The target was a DUF4065 domain-containing protein from Bacillota.

Target sequence: MGNEYNVLDIAKYVIYYCTKKGYLITNLKLQKILYFIQAIFLVNTGSPCFKEEIEAWDFGPVVPEVYHEYKFFGNSNIFLEDEDIPYINKEDKKLMKSMIDECSDYSAAELVSLTHKQAPWKKAYKKYYNNVISKESIREYFED

Starting nanobody, numbered sequentially along the chain: EVQLVESGGGLVQAGGSLRLSCVASGIPIYFRKFAWYRQPPGNERDWVATIQFKDTDYADSVKGRFTVSRDNAKNTLYLQMNSLEPEDTATYYCWDDRKKIWGQGTLVTVSS

Folding the sequences together gives this model.
Amino acid sequence: MGNEYNVLDIAKYVIYYCTKKGYLITNLKLQKILYFIQAIFLVNTGSPCFKEEIEAWDFGPVVPEVYHEYKFFGNSNIFLEDEDIPYINKEDKKLMKSMIDECSDYSAAELVSLTHKQAPWKKAYKKYYNNVISKESIREYFED
Amino acid sequence: EVQLVESGGGLVQAGGSLRLSCVASGIPIYFRKFAWYRQPPGNERDWVATIQFKDTDYADSVKGRFTVSRDNAKNTLYLQMNSLEPEDTATYYCWDDRKKIWGQGTLVTVSS
Repeated sequence: MGNEYNVLDIAKYVIYYCTKKGYLITNLKLQKILYFIQAIFLVNTGSPCFKEEIEAWDFGPVVPEVYHEYKFFGNSNIFLEDEDIPYINKEDKKLMKSMIDECSDYSAAELVSLTHKQAPWKKAYKKYYNNVISKESIREYFED
Repeated sequence: EVQLVESGGGLVQAGGSLRLSCVASGIPIYFRKFAWYRQPPGNERDWVATIQFKDTDYADSVKGRFTVSRDNAKNTLYLQMNSLEPEDTATYYCWDDRKKIWGQGTLVTVSS
């Protein structure tokens, strides 16, 4: 309950931060960043960043609500320059920024390839199904 | 500014064990690919092991004896070296595969 956010607010923050930093971001890359943000929250805080489920799609983990929100952009870069950003507490924001910075060093294709090699997506993925990648499988793989 | 700092090297008798550490600063290490290399005296650097999350790979000469791991909370990579042989004597380096950056190295000497 403590740090749970609405995933659309987190997506908006990610896009805003990328815009401010000059990081290019597409809908595809946004999905991978949200997946890794969820992973780092599960491991570092013990709680999910957002409650919404992540599904195993052909091109890696996807948060369907966010995917459909930004589907209209197709494969174009997404920008957010307006000042209507959601509130995120200082500690959570620091954790998110760290993960966004790391992901921004990689292309969307590289992040897709990374997720395809990892157990959470591999164990959940089945062609023609949108199986949930459980929070527990994510935690189990990323915790050390 | 990205830095990698190795430590934990020293003198050990054959059959012994050492654990090397590589502390990364200026870079998040959550899913970044890192490697350990070693440079025997008078020789070139040889690949030892690679780690990316839980995905690991090892040179044939160290399989079963060396284990690479990471502690993301401490931003630290480890190389656990067991059943050491004199041929393992080298300066050991950690390597950020993405940024092409080396640490300064830590010397391991294995005596017979």

Every structure and binding outcome described here was computed, and none was measured.

The first mutant combined Y to F at position 30, K to E at position 33 and R to K at position 98. Following these mutations, predicted binding was enhanced, and the mutant became the current lead. In CDR1, F30 kept tyrosine's packing against target I40 and M99, gave up that against E102, and reached A39 and F142, a nonpolar patch that plausibly suits a ring without a hydroxyl. Binder E33 only grazed target Y106. In CDR3, K98 retained arginine's salt bridge to target E110 but not the one to D105. No single mutation could be credited with the gain.

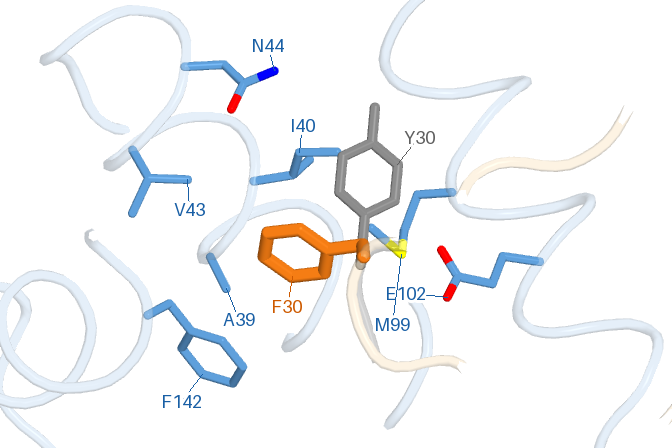
Y to F at position 30 near target A39, I40, M99 and F142, with the old side chain gray, the new one orange and target residues blue. The close-ups each come from a single predicted structure, whose polar contacts are dashed; a bond that most other predictions lack is treated as absent in the text.

As far as modelled binding went, F to D at position 31 was highly detrimental. This CDR1 phenylalanine had nestled among target F36, M99, E102, C103, Y106, L111 and L114. Aspartate merely brushed target L114, Q118 and Y141, and the nanobody shifted its pose. A short, charged side chain is probably a poor occupant of such a largely hydrophobic pocket.

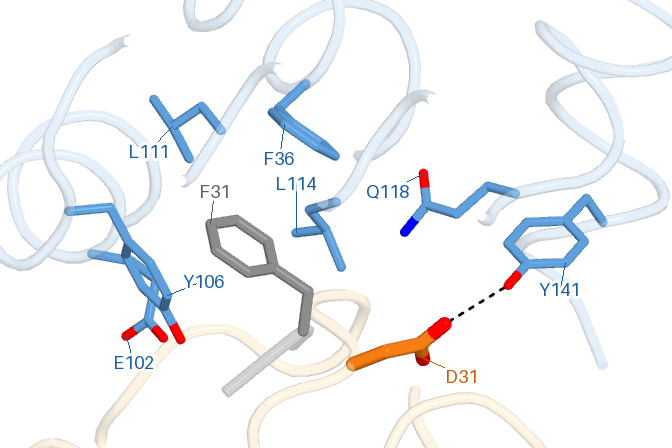
F to D at position 31, with target F36, Y106, L111, L114, Q118 and Y141.

With I to V at position 29, F to Y at position 30 and F to W at position 53 applied together, predicted binding was reduced. Binder residue 29 hardly met the target in either form. Y30 lost the packing against target A39 and F142 and a backbone hydrogen bond to E102, while W53 in CDR2 kept target F142 but lost Y141. Either aromatic replacement could have been responsible, and the lead stayed unchanged.

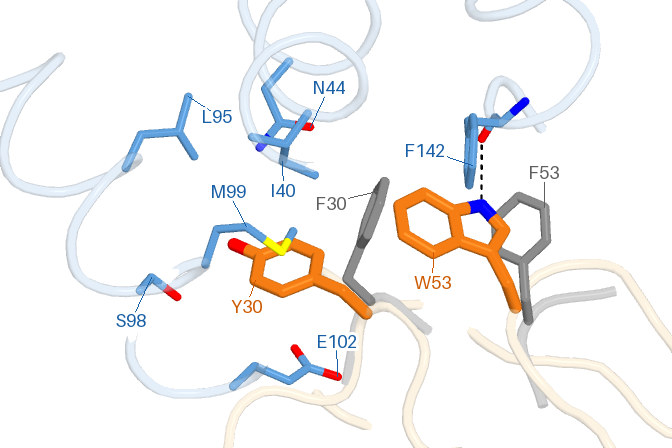
F to Y at position 30 and F to W at position 53, with target I40, M99, E102 and F142.

Following F to V at position 53, predicted binding was greatly enhanced, and this mutant became the current lead. Valine packed against target Y141 and F142 just as phenylalanine had, so the differences lay elsewhere. Binder R32 gained packing and a salt bridge with target E102, and framework R70 gained a hydrogen bond to the backbone of target F142, although hydrogen bonds from binder F31, R32 and K54 were lost. The smaller side chain may have let the surrounding residues settle more favorably.

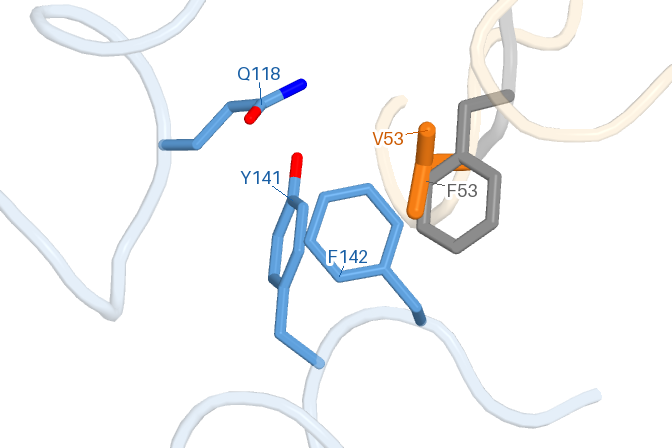
F to V at position 53, beside target Q118, Y141 and F142.

For computed binding, F to L at position 30 was about neutral, and F30 was retained. Leucine covered target A39, I40, M99 and F142, missing only V43. Elsewhere, binder P28 picked up target I40, and binder R70 lost a salt bridge to target D144. This patch appeared to need hydrophobic bulk more than an aromatic ring.

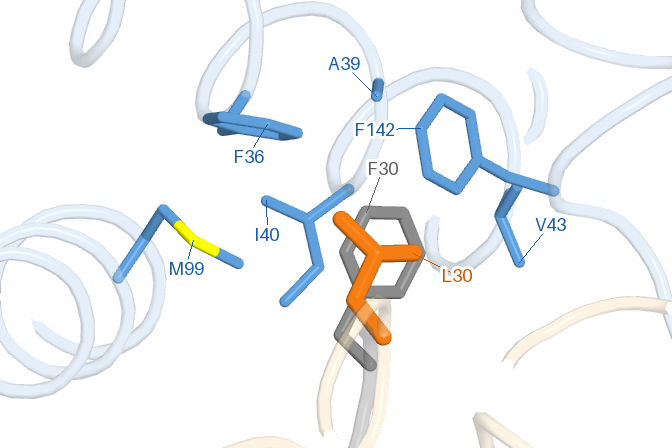
F to L at position 30, among target A39, I40, V43, M99 and F142.

With Q to V at position 52 applied, binding to the target was expected to be reduced, so glutamine stayed. This CDR2 residue had only skimmed target L114 and Y141, and valine skimmed Y141 alone. Such faint contacts did not explain the loss.

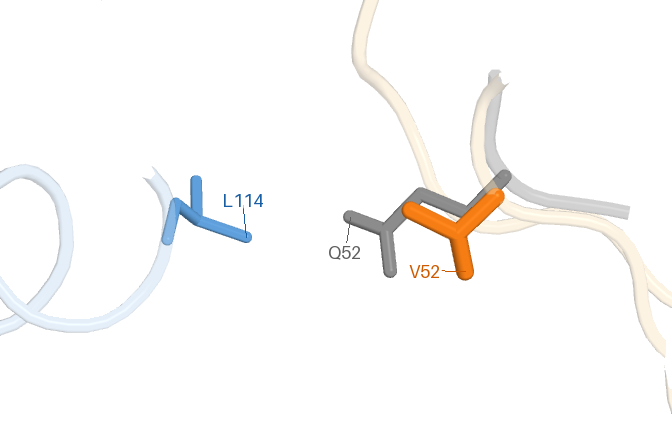
Q to V at position 52, near target L114.

Following F to Y at position 31, predicted binding was sharply reduced. Tyrosine hydrogen-bonded to the backbone of target E102 but no longer packed against C103 or L111. Binder R32 also lost its salt bridges to target E102 and D105, and new hydrogen bonds from CDR2 did not compensate. The pocket seemed unable to take the added hydroxyl without disturbing neighboring interactions.

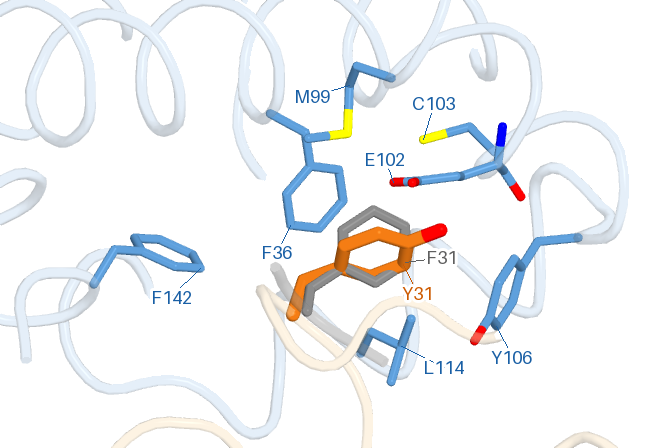
F to Y at position 31, with target F36, M99, E102, C103, Y106 and L114.

In terms of modelled binding, P to I at position 28 was beneficial, and the mutation was carried into the current lead. This CDR1 proline had packed only against target E102. Isoleucine extended that contact to S98 and M99 on the same helix and added a backbone hydrogen bond to E102. Both may have helped, since isoleucine offers a branched nonpolar surface and, unlike proline, has a backbone NH.

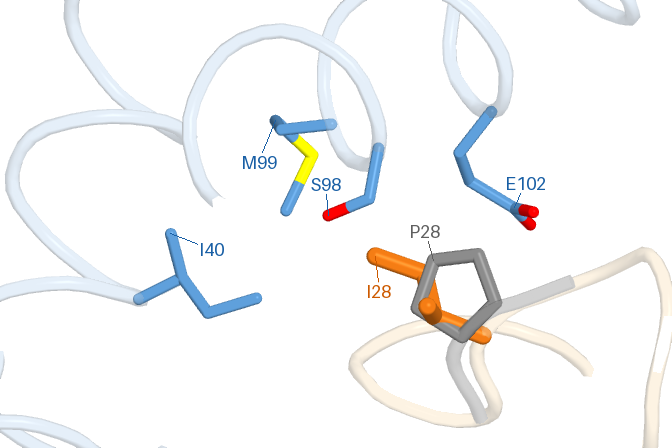
P to I at position 28, alongside target S98, M99 and E102.

With I to N at position 28, R to Y at position 32 and Q to G at position 52 applied, predicted binding was greatly reduced. The mutant could not be placed reliably on the target, so its contacts were unknown. In the lead, I28 had lain against target S98, M99 and E102, R32 had formed salt bridges with target E102 and D105, and Q52 had hydrogen-bonded to target K117. Giving up nonpolar surface, a positive charge and a polar side chain together may have been too much, but their shares could not be separated.

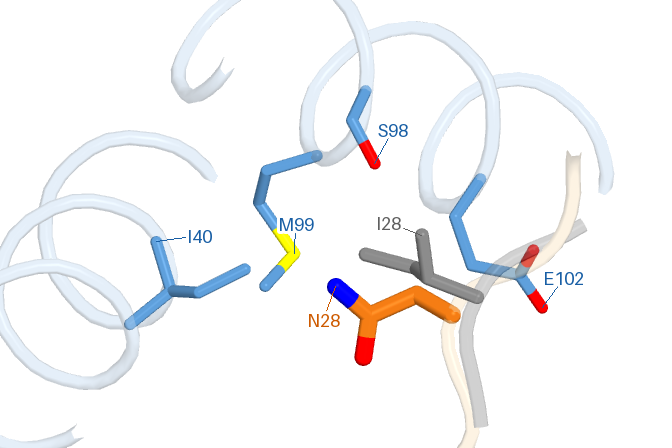
I to N at position 28, with target I40, S98, M99 and E102.

Following F to P at position 30, computed binding fell steeply. Proline kept only target F142, abandoning A39, I40, V43 and M99. Binder I29 took up packing against target M99 and E102 as I28 lost it, and binder F31 lost target L111. Proline was probably too small for the patch, and its constrained backbone may have reshaped CDR1.

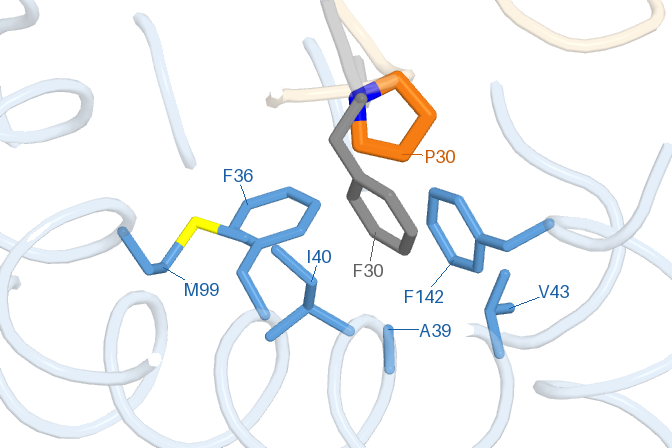
F to P at position 30, with target A39, I40, V43, M99 and F142.

Where predicted binding was concerned, F to H at position 30 was strongly detrimental. Histidine formed a hydrogen bond to target N44, but of phenylalanine's packing partners it retained only I40. Given that leucine had been tolerated, the likely problem was a polar ring on a nonpolar surface.

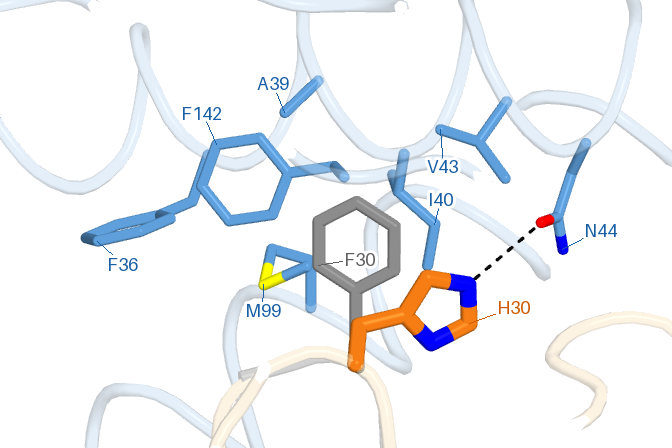
F to H at position 30, with target A39, I40, V43, N44, M99 and F142.

With I to S at position 28, F to M at position 31 and K to P at position 98 applied, modelled binding was reduced. Binder S28 held on to target E102 but lost S98 and M99, and M31 packed only against target F36 and Y106. Binder P98 kept target Y106 but lost lysine's contacts with D105 and its salt bridge to E110. Binder E33, Q52 and K54 made new contacts, yet all the mutated sites had given something up, and none could be singled out.

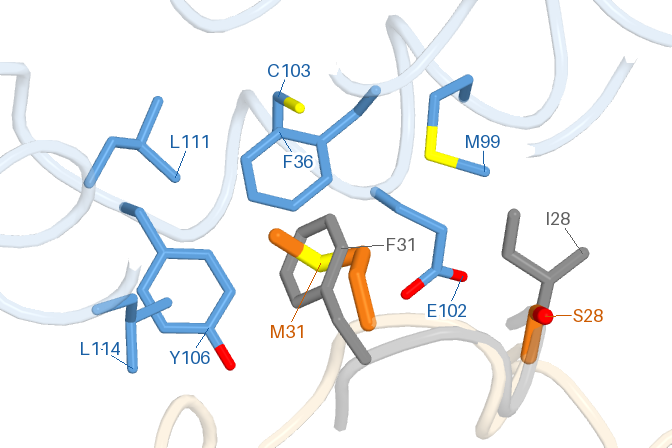
F to M at position 31 and I to S at position 28, with target F36, M99, E102, Y106 and L114.

Following F to L at position 31, predicted binding was essentially unaltered, and the lead kept phenylalanine. Leucine packed against target F36, M99 and E102 without reaching C103, Y106, L111 or L114. That this loss cost so little suggested that a nonpolar side chain fitting comfortably mattered more than touching every wall of the pocket.

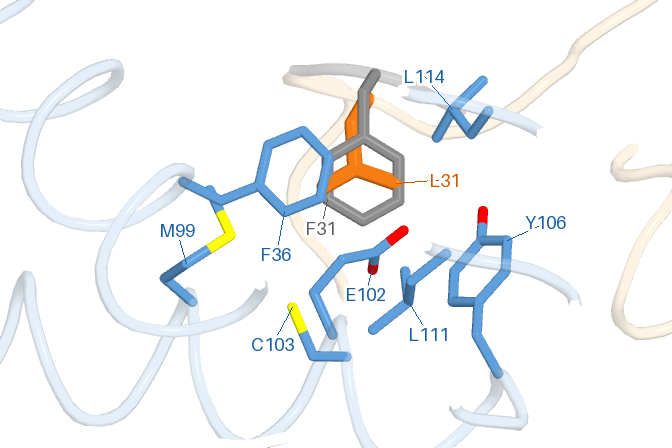
F to L at position 31, among target F36, M99, E102, C103, Y106, L111 and L114.

As for computed binding, R to K at position 32 was roughly neutral and was not carried forward. Arginine had formed salt bridges with both target E102 and D105, whereas lysine paired with E102 and packed against it. Binder F31 also lost target L111. Keeping a positive charge beside these acidic residues seemed to be sufficient.

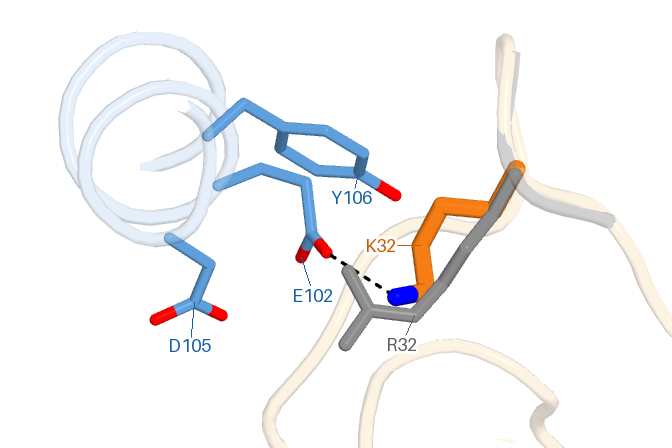
R to K at position 32, near target E102, D105 and Y106.

With V to Y at position 53 applied, binding was predicted to be much reduced. Tyrosine still packed against target Y141 and F142 and added hydrogen bonds to the backbone of Y141, F142 and E143. However, binder R70 lost its bond to the backbone of target F142, and binder K54 switched from the backbone of target E143 to that of Y141. As with phenylalanine, a large ring here may have kept neighboring residues from their preferred positions.

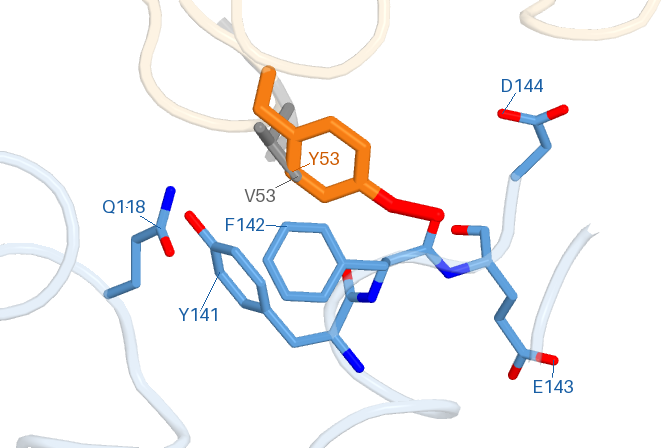
V to Y at position 53, beside target Y141, F142, E143 and D144.

Following F to W at position 31, predicted binding was greatly reduced. Tryptophan packed against the same target residues as phenylalanine, so the contacts did not account for the result. The larger ring system may have strained the fit.

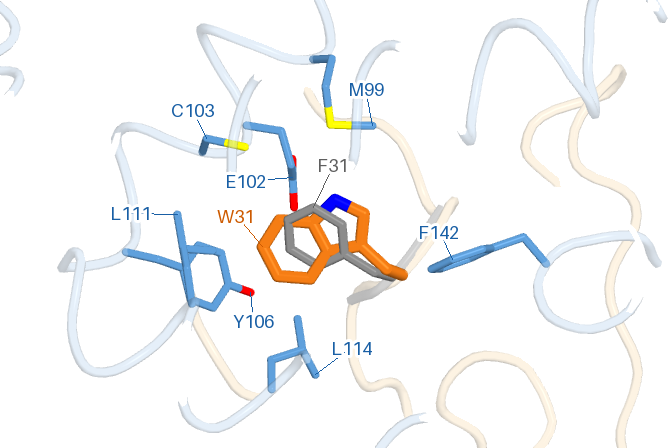
F to W at position 31, with target M99, E102, C103, Y106, L111 and L114.

The best design overall was the lead carrying P to I at position 28, Y to F at position 30, K to E at position 33, F to V at position 53 and R to K at position 98. Its interface was modelled with confidence, and its predicted binding was far better than that of the starting nanobody.

Final sequence: EVQLVESGGGLVQAGGSLRLSCVASGIIIFFREFAWYRQPPGNERDWVATIQVKDTDYADSVKGRFTVSRDNAKNTLYLQMNSLEPEDTATYYCWDDKKKIWGQGTLVTVSS

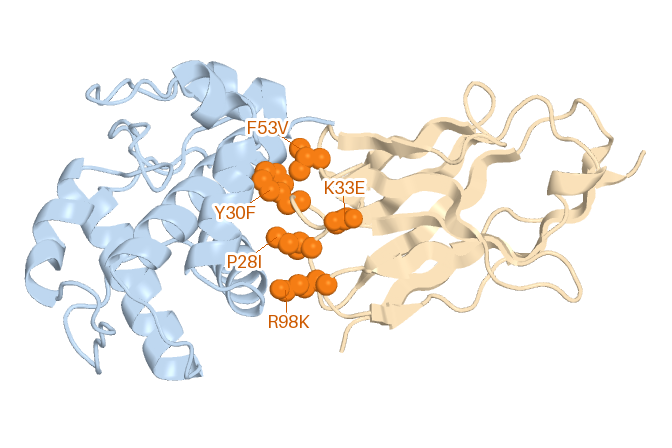
The whole final complex, with the target pale blue, the binder pale orange and side chains that differ from the start as orange spheres.

The predictions favored a hydrophobic CDR1 against the target's helices. That meant isoleucine at binder position 28 along target S98, M99 and E102, phenylalanine or leucine at position 30 on the patch around target I40, and phenylalanine or leucine at position 31 in the pocket lined by target F36 and M99. At position 53, they preferred a compact valine against target Y141 and F142.

Around this core, the favored designs met acidic target residues with positive charges: arginine or lysine at binder position 32 for E102, K98 for E110, K99 for D105 and framework R70 for D144, although only position 32 was varied alone. Binder Q52 was preferred to valine, and binder K54, R70 and N72 hydrogen-bonded to the target's C-terminal backbone.

The predictions argued against histidine or proline at position 30, aspartate, tyrosine or tryptophan at position 31, and large aromatic rings at position 53. At these sites, new hydrogen bonds did not make up for a side chain of unsuitable size or polarity.